# A nanobody against a cupin domain

The target was a cupin type-2 domain-containing protein from unclassified Candidatus Rokubacteria.

Target sequence: MKGVDIKVMSTIELAPDMPGHQLRIRTITFEPGGKVGVHSHKDRPAFAYIREGMLTELRDGGYVKQYKPGDVLTESRDVTHSAENRGKSKLVIVGVDVIKKP

Starting nanobody, numbered sequentially along the chain: QVQLQESGGGLVQAGSSLRLACAATGSSISGMAVGWYRQAPGKQRGMVAIIAYDGGTMYADSVKGRFTISRDNAKNTVYLQMNSLKPEDTATYYCHAENSDPDIIYEEDEDYWGQGTQVTVSS

A model of the two together, with the target as the first chain:
């Protein structure tokens, strides 16, 4: 990841119903030109809420979509994508995901 | 440190196939996103295909259905099968590897490029 800062805000243990898993909320900040490379959500379903700035999402087959403040990016288990800040100001995302604990 | 070496390029007729390989040495690329980019003279380098560490794939629209990216982690190698080649596929093809796990904050943002292999497709 280049030009991206991540702060874990909080977690919820999902035991006993989903042992070894947590629900996590993070703030993810992209500087102008910041990017997260191609990754899959197969094992990490997520939502990304755009709080500030504009997100550019890239998916298979030349798919490109812009997200503005108030929009939600749904990152289902079949999603493989990359994300970047093509704008001139910072991009702030609130991310919520289900993770398997290390 | 990872070193990437591309192979499999050449001069072929339109409609032919080629298979590119990107072999890595130094460290494993199994946890990395590995992709192919191409650059024709006078143009910017553009994404062709990327395979994530867990096998998810992304293709440029212009190659989807014709090109297939795959990885063999036991051989520390990524392949690009290029079918139905067209003159517009003519370019230098570069392998790229990077850490892309959004759960890891890397103290150093490391990515690696190969030297490139030429693919020329004649009419």
């Amino acid at each position: 990841m280049k030009g991206v800062d991540i702060k874990v805000m909080s977690t919820i243990e999902l035991a006993p119903d989903m042992p070894g898993h947590q629900l996590r909320i993070r703030t993810i900040t992209f500087e102008p030109g910041g990017k997260v490379g191609v990754h899959s959500h197969k094992d990490r379903p997520a939502f990304a809420y755009i709080r500030e700035g504009m997100l550019t999402e890239l998916r298979d087959g030349g798919y490109v979509k812009q997200y503005k403040p108030g929009d939600v990016l749904t990152e289902s288990r079949d999603v493989t994508h990359s994300a970047e800040n093509r704008g001139k100001s910072k991009l702030v995302i609130v991310g919520v995901d289900v993770i398997k604990k290390p | 440190q990872v070193q990437l070496q591309e192979s499999g390029g050449g001069l072929v007729q339109a409609g032919s196939s080629l298979r590119l390989a990107c072999a890595a040495t130094g460290s494993s690329i199994s946890g990395m996103a590995v992709g192919w980019y191409r650059q024709a003279p006078g143009k910017q380098r553009g994404m062709v295909a990327i395979i994530a560490y867990d096998g998810g794939t992304m293709y440029a629209d212009s190659v989807k259905g014709r090109f297939t990216i795959s990885r063999d982690n036991a051989k520390n190698t990524v392949y690009l099968q290029m079918n139905s080649l067209k003159p517009e596929d003519t370019a230098t093809y570069y392998c790229h590897a990077e850490n892309s796990d959004p759960d890891i904050i890397y103290e150093e943002d490391e990515d690696y490029w190969g030297q490139g292999t030429q693919v020329t497709v004649s009419s």

All structures and outcomes here were computed, and none has been tested by experiment.

## CDR2 and CDR3 at the target's loops

The first design put glutamate in place of Asp54 and leucine in place of Tyr59, both in CDR2. Asp54 had hydrogen-bonded to the target's Ser40, and the backbone of Tyr59 to the target's Asp60 and Gly61. The design ranked better and became the incumbent. Leu59 kept those bonds, while Glu54 lay against Ser40 and bonded to its backbone. Glutamate's longer reach may have helped, though neither swap was tested alone.

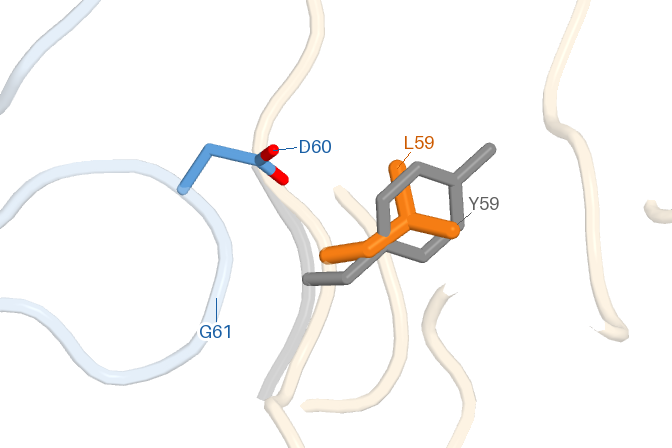
Leucine in place of Tyr59 near the target's Asp60 and Gly61, with the old side chain gray, the new one orange and target residues blue. The close-ups each come from a single predicted structure, whose polar contacts are dashed; the description keeps to bonds found in a majority of the models.

In CDR3, asparagine went in place of Asp103 and tyrosine in place of Asp109. Asp103 had formed salt bridges with the target's Arg24 and Arg26 but sat near its Asp97; Asp109 had touched the target's Met1 and Lys2, bonding to the Lys2 backbone. Predicted affinity was higher, and both swaps were carried forward. Asn103 hydrogen-bonded to Arg24 and rested on the target's Arg44, Tyr109 covered Met1 and Lys2, and the binder's Ser100 gained a backbone-to-backbone bond with the target's Gly37. Relief of charge repulsion and a broader packing surface plausibly outweighed the lost salt bridges.

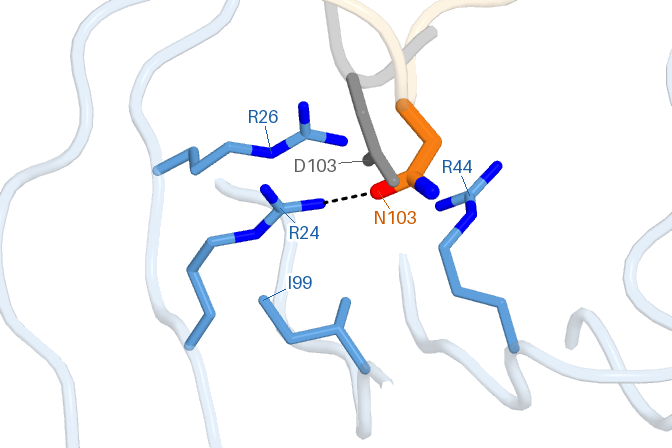
Asparagine in place of Asp103, with the target's Arg24, Arg26, Arg44 and Ile99.

Next came valine in place of Leu59, whose backbone held the target's Asp60 and Gly61, and asparagine in place of Ser100, which met the target's Met1 and Gly37. Computed binding went down, so the incumbent stayed. Val59 kept its bonds. Asn100 bonded to the target's backbone at Gly37 and Val38, but the backbone-to-backbone pairing disappeared, as did the contact between the binder's Pro102 and the target's Val36. The larger side chain may have displaced CDR3.

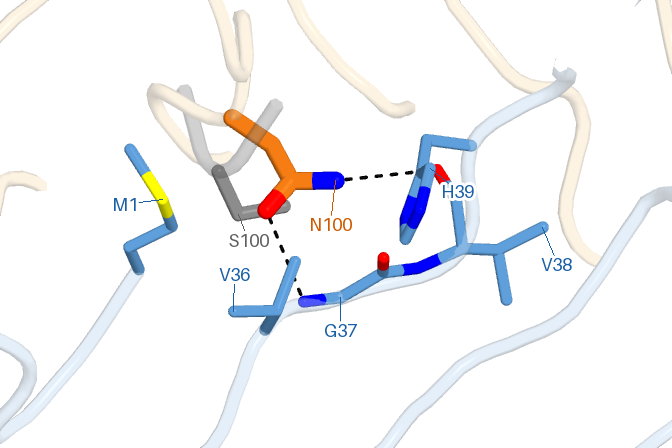
Asparagine in place of Ser100, with the target's Met1 and Val36 through His39.

Serine in place of Ala52 was paired with tyrosine in place of Ile104. Ala52 had rested on the target's Val38 and His39, whereas Ile104 only grazed its Met1. This design ranked better and took over as the incumbent. Ser52 kept alanine's partners and Tyr104 remained peripheral, but the binder's Ile105 now reached the target's Ile6, and its Tyr106 reached Met1. Any benefit may therefore have come indirectly, from how CDR3 settled.

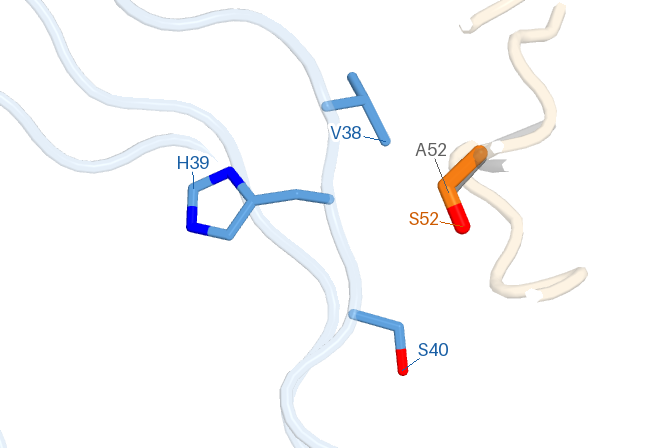
Serine in place of Ala52, beside the target's Val38, His39 and Ser40.

## The target's N-terminus and nearby loops

One design had asparagine in place of Thr57, which brushed the target's Asp60 and Thr80, and tryptophan in place of Tyr109, which lay on its Met1 and Lys2. Predicted affinity was lower. Both new residues kept the same partners, so the contacts did not explain the decline.

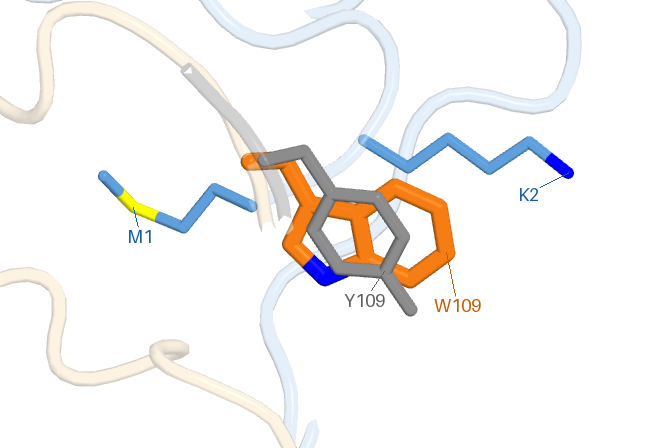
Tryptophan in place of Tyr109, with the target's Met1 and Lys2.

Alanine returned in place of Ser52, at the target's Val38 and His39, along with threonine in place of Ser100, at its Met1 and Gly37. The pair ranked worse. Ala52 touched the same residues, but Thr100 traded the Gly37 backbone pairing for a bond to the Val38 backbone. The binder's Pro102 and Asn103 lost the target's Val36 and Arg44, respectively, suggesting that even an added methyl group could shift the loop.

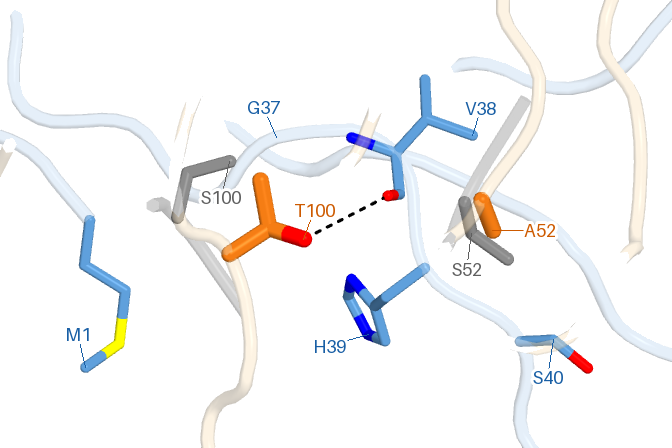
Threonine in place of Ser100 and alanine in place of Ser52, with the target's Met1 and Gly37 through Ser40.

Tyrosine in place of Leu59 accompanied valine in place of Tyr109. The old residues had bonded to the target's Asp60 and Gly61 and covered its Met1 and Lys2, respectively. Computed binding fell sharply. Tyr59 preserved the backbone bonds, but Val109 hardly reached Met1, and the binder's Asn99 lost its backbone bond to that residue. Valine was probably too short to support the target's N-terminus.

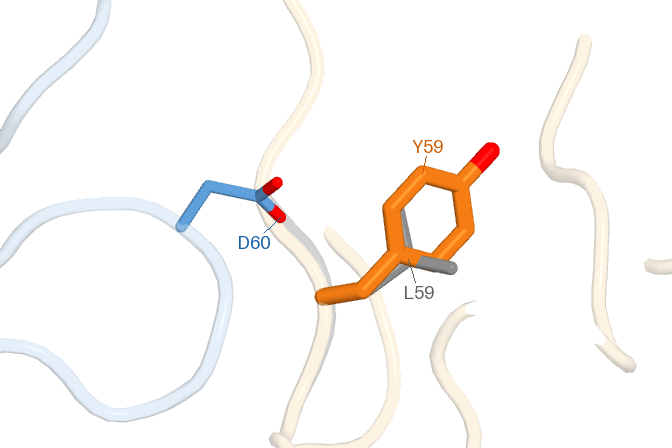
Tyrosine in place of Leu59, near the target's Asp60.

Another design restored two starting residues: tyrosine in place of Leu59, beside the target's Asp60 and Gly61, and aspartate in place of Tyr109, on its Met1 and Lys2. It ranked far below the incumbent. Tyr59 again kept its bonds, while Asp109 touched only Lys2 and the binder's Ser100 lost its Gly37 pairing with the target. Reduced packing at 109 was a likely cause, although Tyr59, present in both this design and the previous one, could have contributed.

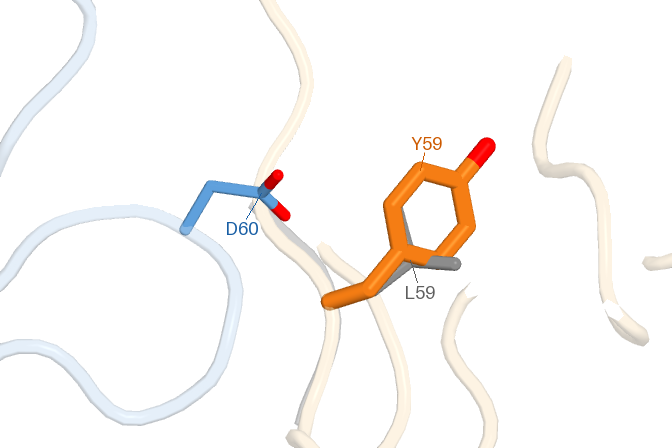
Tyrosine in place of Leu59, shown with the target's Asp60.

## Around the target's Val38 and His39

Tyrosine went in place of both Gly56 and Ser100. Gly56 had lain at the fringe of the target's Ser40 and Thr80, and Ser100 against its Met1 and Gly37. Predicted affinity was much lower. Tyr56 contacted the target's Ser40, Lys42 and Thr80, and Tyr100 spanned its Met1, Val36 and His39, bonding to His39. However, the Gly37 pairing vanished, and the binder's Ser52 and Glu54 lost contacts along this target loop. The rings seemed to gain contacts by crowding their neighbours.

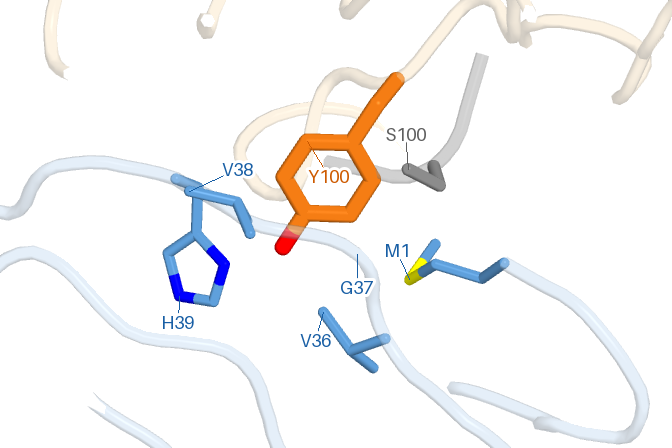
Tyrosine in place of Ser100, with the target's Met1 and Val36 through His39.

Arginine in place of Ile50 was combined with phenylalanine in place of Asn99. Ile50 had pressed on the target's Val38, and Asn99 had paired backbones with its Met1. Computed binding dropped steeply. Those contacts survived, but the binder's Met58 lost the target's His81, Glu54 lost its bond to the target's Lys42, and Ser100 lost its Gly37 pairing. A long, charged side chain may have fitted poorly against hydrophobic Val38, though Phe99 could also have disturbed CDR3.

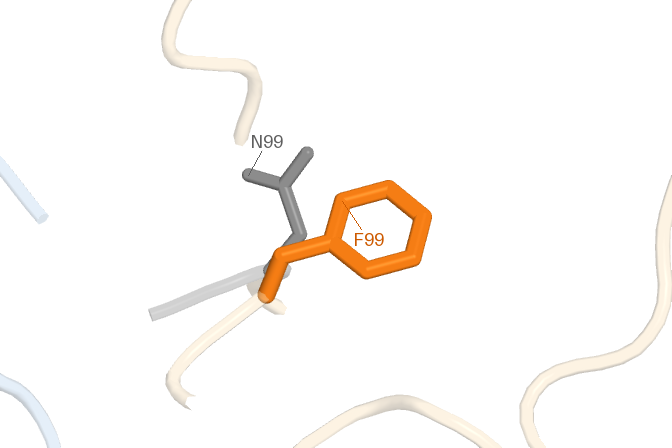
Phenylalanine in place of Asn99, with no target residue close enough to be drawn.

## The patch from the target's Val38 to His81

The binder's Met58 lay across the target's Val38, Leu58, Arg59, Asp60 and His81, and Tyr109 across its Met1 and Lys2. With leucine in place of Met58 and glutamate in place of Tyr109, the design ranked far worse. The new leucine missed the target's Leu58 and His81, probably because it is shorter and branched. Glu109 kept both partners but formed no salt bridge with Lys2, so its charge apparently offered little in exchange for the ring.

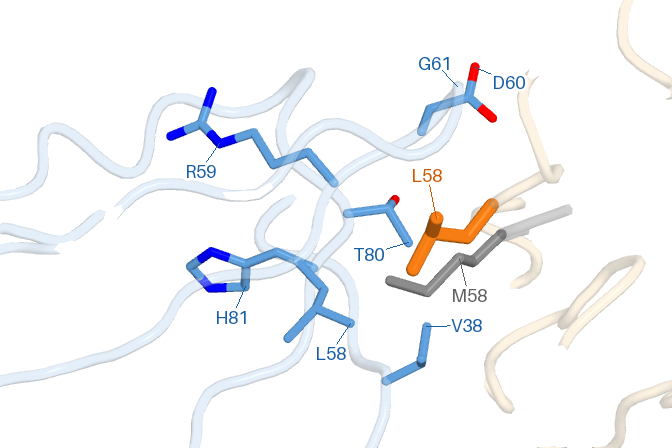
Leucine in place of Met58, with the target's Val38, Leu58 through Gly61, Thr80 and His81.

Leucine in place of Met58, on that same patch, was then paired with aspartate in place of Asn103, which met the target's Arg24 and Arg44. Predicted affinity fell a long way. The leucine retained only the target's Val38 and Arg59. Asp103 formed a salt bridge with Arg44 but again approached the target's Asp97, so repulsion may have compounded the thinner packing.

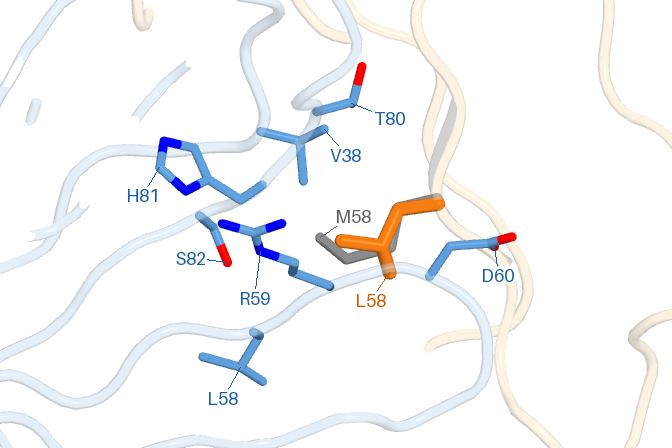
Leucine in place of Met58, with the target's Val38, Leu58 through Asp60 and Thr80 through Ser82.

## The target's strands and loops facing CDR2 and CDR3

Methionine went in place of Ile50, on the target's Val38, and tyrosine in place of Ser100, at its Met1 and Gly37. Computed binding went down. Met50 still touched Val38, while Tyr100 bonded to the target's Arg44 and gave up the Gly37 pairing. The binder's Asn99 and Asn103 lost their bonds to the target's Met1 and Arg24, again suggesting that bulk at 100 unsettled CDR3.

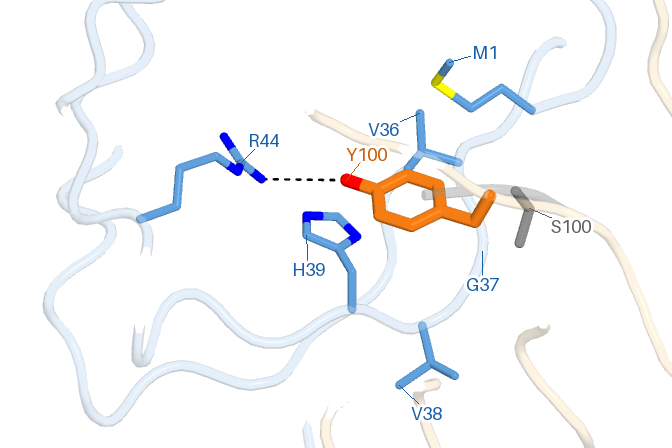
Tyrosine in place of Ser100, with the target's Met1, Val36 through His39 and Arg44.

A further design carried leucine in place of Met58, which spanned the target's Val38-to-His81 patch, and threonine in place of Ser100, which met its Met1 and Gly37. It ranked worse. The leucine again missed the target's Leu58 and His81, and Thr100 touched Gly37 without bonding to it. A new salt bridge between the binder's Glu98 and the target's Lys35 apparently could not compensate.

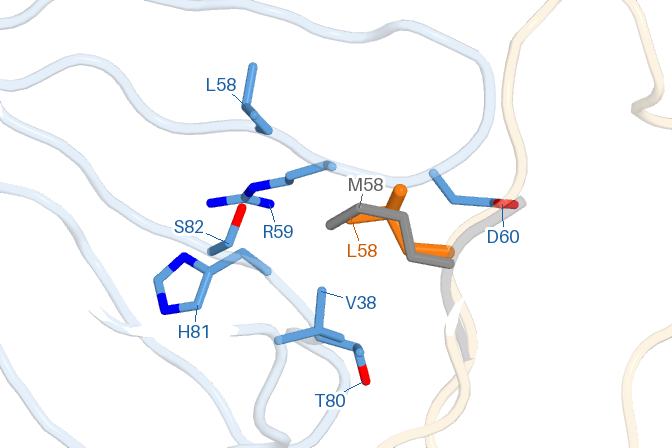
Leucine in place of Met58, with the target's Val38, Leu58 through Asp60 and Thr80 through Ser82.

Isoleucine in place of Pro102 came with aspartate in place of Asn103. Pro102 had contacted the target's Met1, Val36 and His39 and bonded through its backbone to Arg26; Asn103 had met the target's Arg24 and Arg44. Predicted affinity was lower. Ile102 kept proline's contacts and Asp103 made a salt bridge with Arg44, but the binder's Ser100 lost its Gly37 pairing. No clash of charges appeared this time, so a change in loop shape, from either swap, seemed more likely.

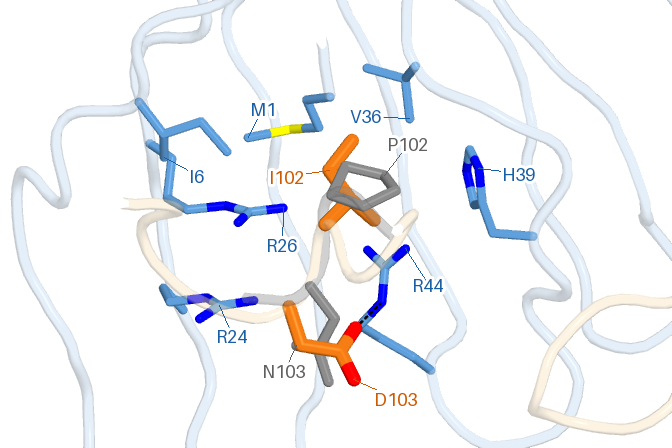
Isoleucine in place of Pro102 and aspartate in place of Asn103, with the target's Met1, Ile6, Arg24, Arg26, Val36, His39 and Arg44.

Methionine was put in place of Ser52, which rested on the target's Val38 and His39, and serine in place of Tyr109, which covered its Met1 and Lys2. The design ranked far worse. The complex could not be modelled with confidence, leaving no contacts to interpret. Crowding at 52 and lost packing at 109 were both possible.

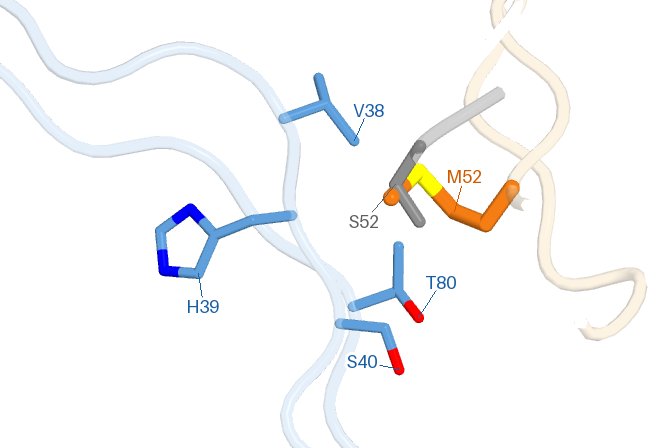
Methionine in place of Ser52, with the target's Val38, His39, Ser40 and Thr80.

Glutamine in place of Met58, on the target's Val38-to-His81 patch, was joined by alanine in place of Ile105, which touched the target's Ile6. Computed binding went down markedly. Gln58 bonded to the backbone of the target's Leu58 but lost the packing against that residue and His81, and Ala105 made no lasting contact. Both swaps removed hydrophobic surface, which the new hydrogen bond probably could not replace.

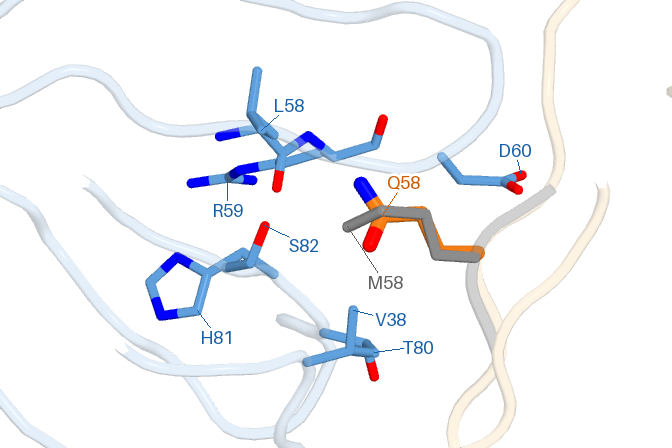
Glutamine in place of Met58, with the target's Val38, Leu58 through Asp60 and Thr80 through Ser82.

## The whole interface

The best design overall was the incumbent established by the fourth design, carrying Ser52, Glu54, Leu59, Asn103, Tyr104 and Tyr109. It ranked far better than the starting nanobody, and its interface was predicted with confidence.

Final sequence: QVQLQESGGGLVQAGSSLRLACAATGSSISGMAVGWYRQAPGKQRGMVAIISYEGGTMLADSVKGRFTISRDNAKNTVYLQMNSLKPEDTATYYCHAENSDPNYIYEEYEDYWGQGTQVTVSS

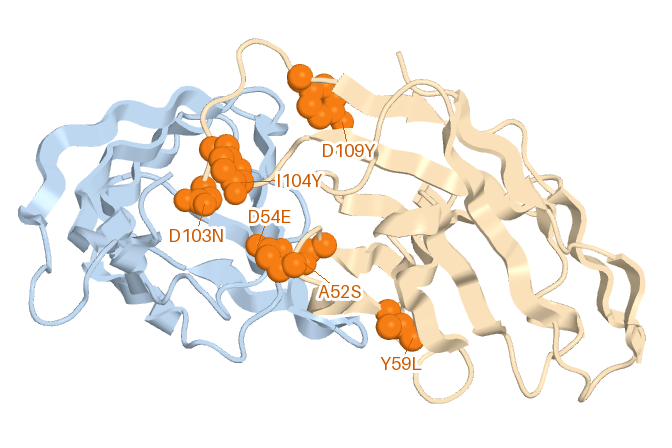
The final complex, with the target pale blue, the binder pale orange and side chains that differ from the start as orange spheres.

Because swaps always came in pairs, preferences at single positions remained inferences. In CDR2, the predictions favored a long, unbranched, hydrophobic Met58 across the target's Val38-to-His81 patch, with Ile50 and a small Ser52 on Val38. They also favored Glu54 at the target's Ser40 and Leu59 in the backbone segment that bonded to its Asp60 and Gly61. The framework's Lys64 supplied a salt bridge to that Asp60.

In CDR3, they favored a small Ser100 pairing backbones with the target's Gly37, Pro102 against its Val36 and His39, and a neutral, polar Asn103 by its Arg24 and Arg44. Near the target's N-terminus, they favored hydrophobic Ile105 on Ile6 and aromatic Tyr109 over Met1 and Lys2.

The predictions disfavored designs with anything larger than serine at 100, bulk at 52 or 56, leucine or glutamine at 58, aspartate at 103, or small or acidic residues at 109. Extra salt bridges and hydrogen bonds did not raise predicted affinity in the designs that also gave up packing on the Met58 patch or the Gly37 backbone pairing.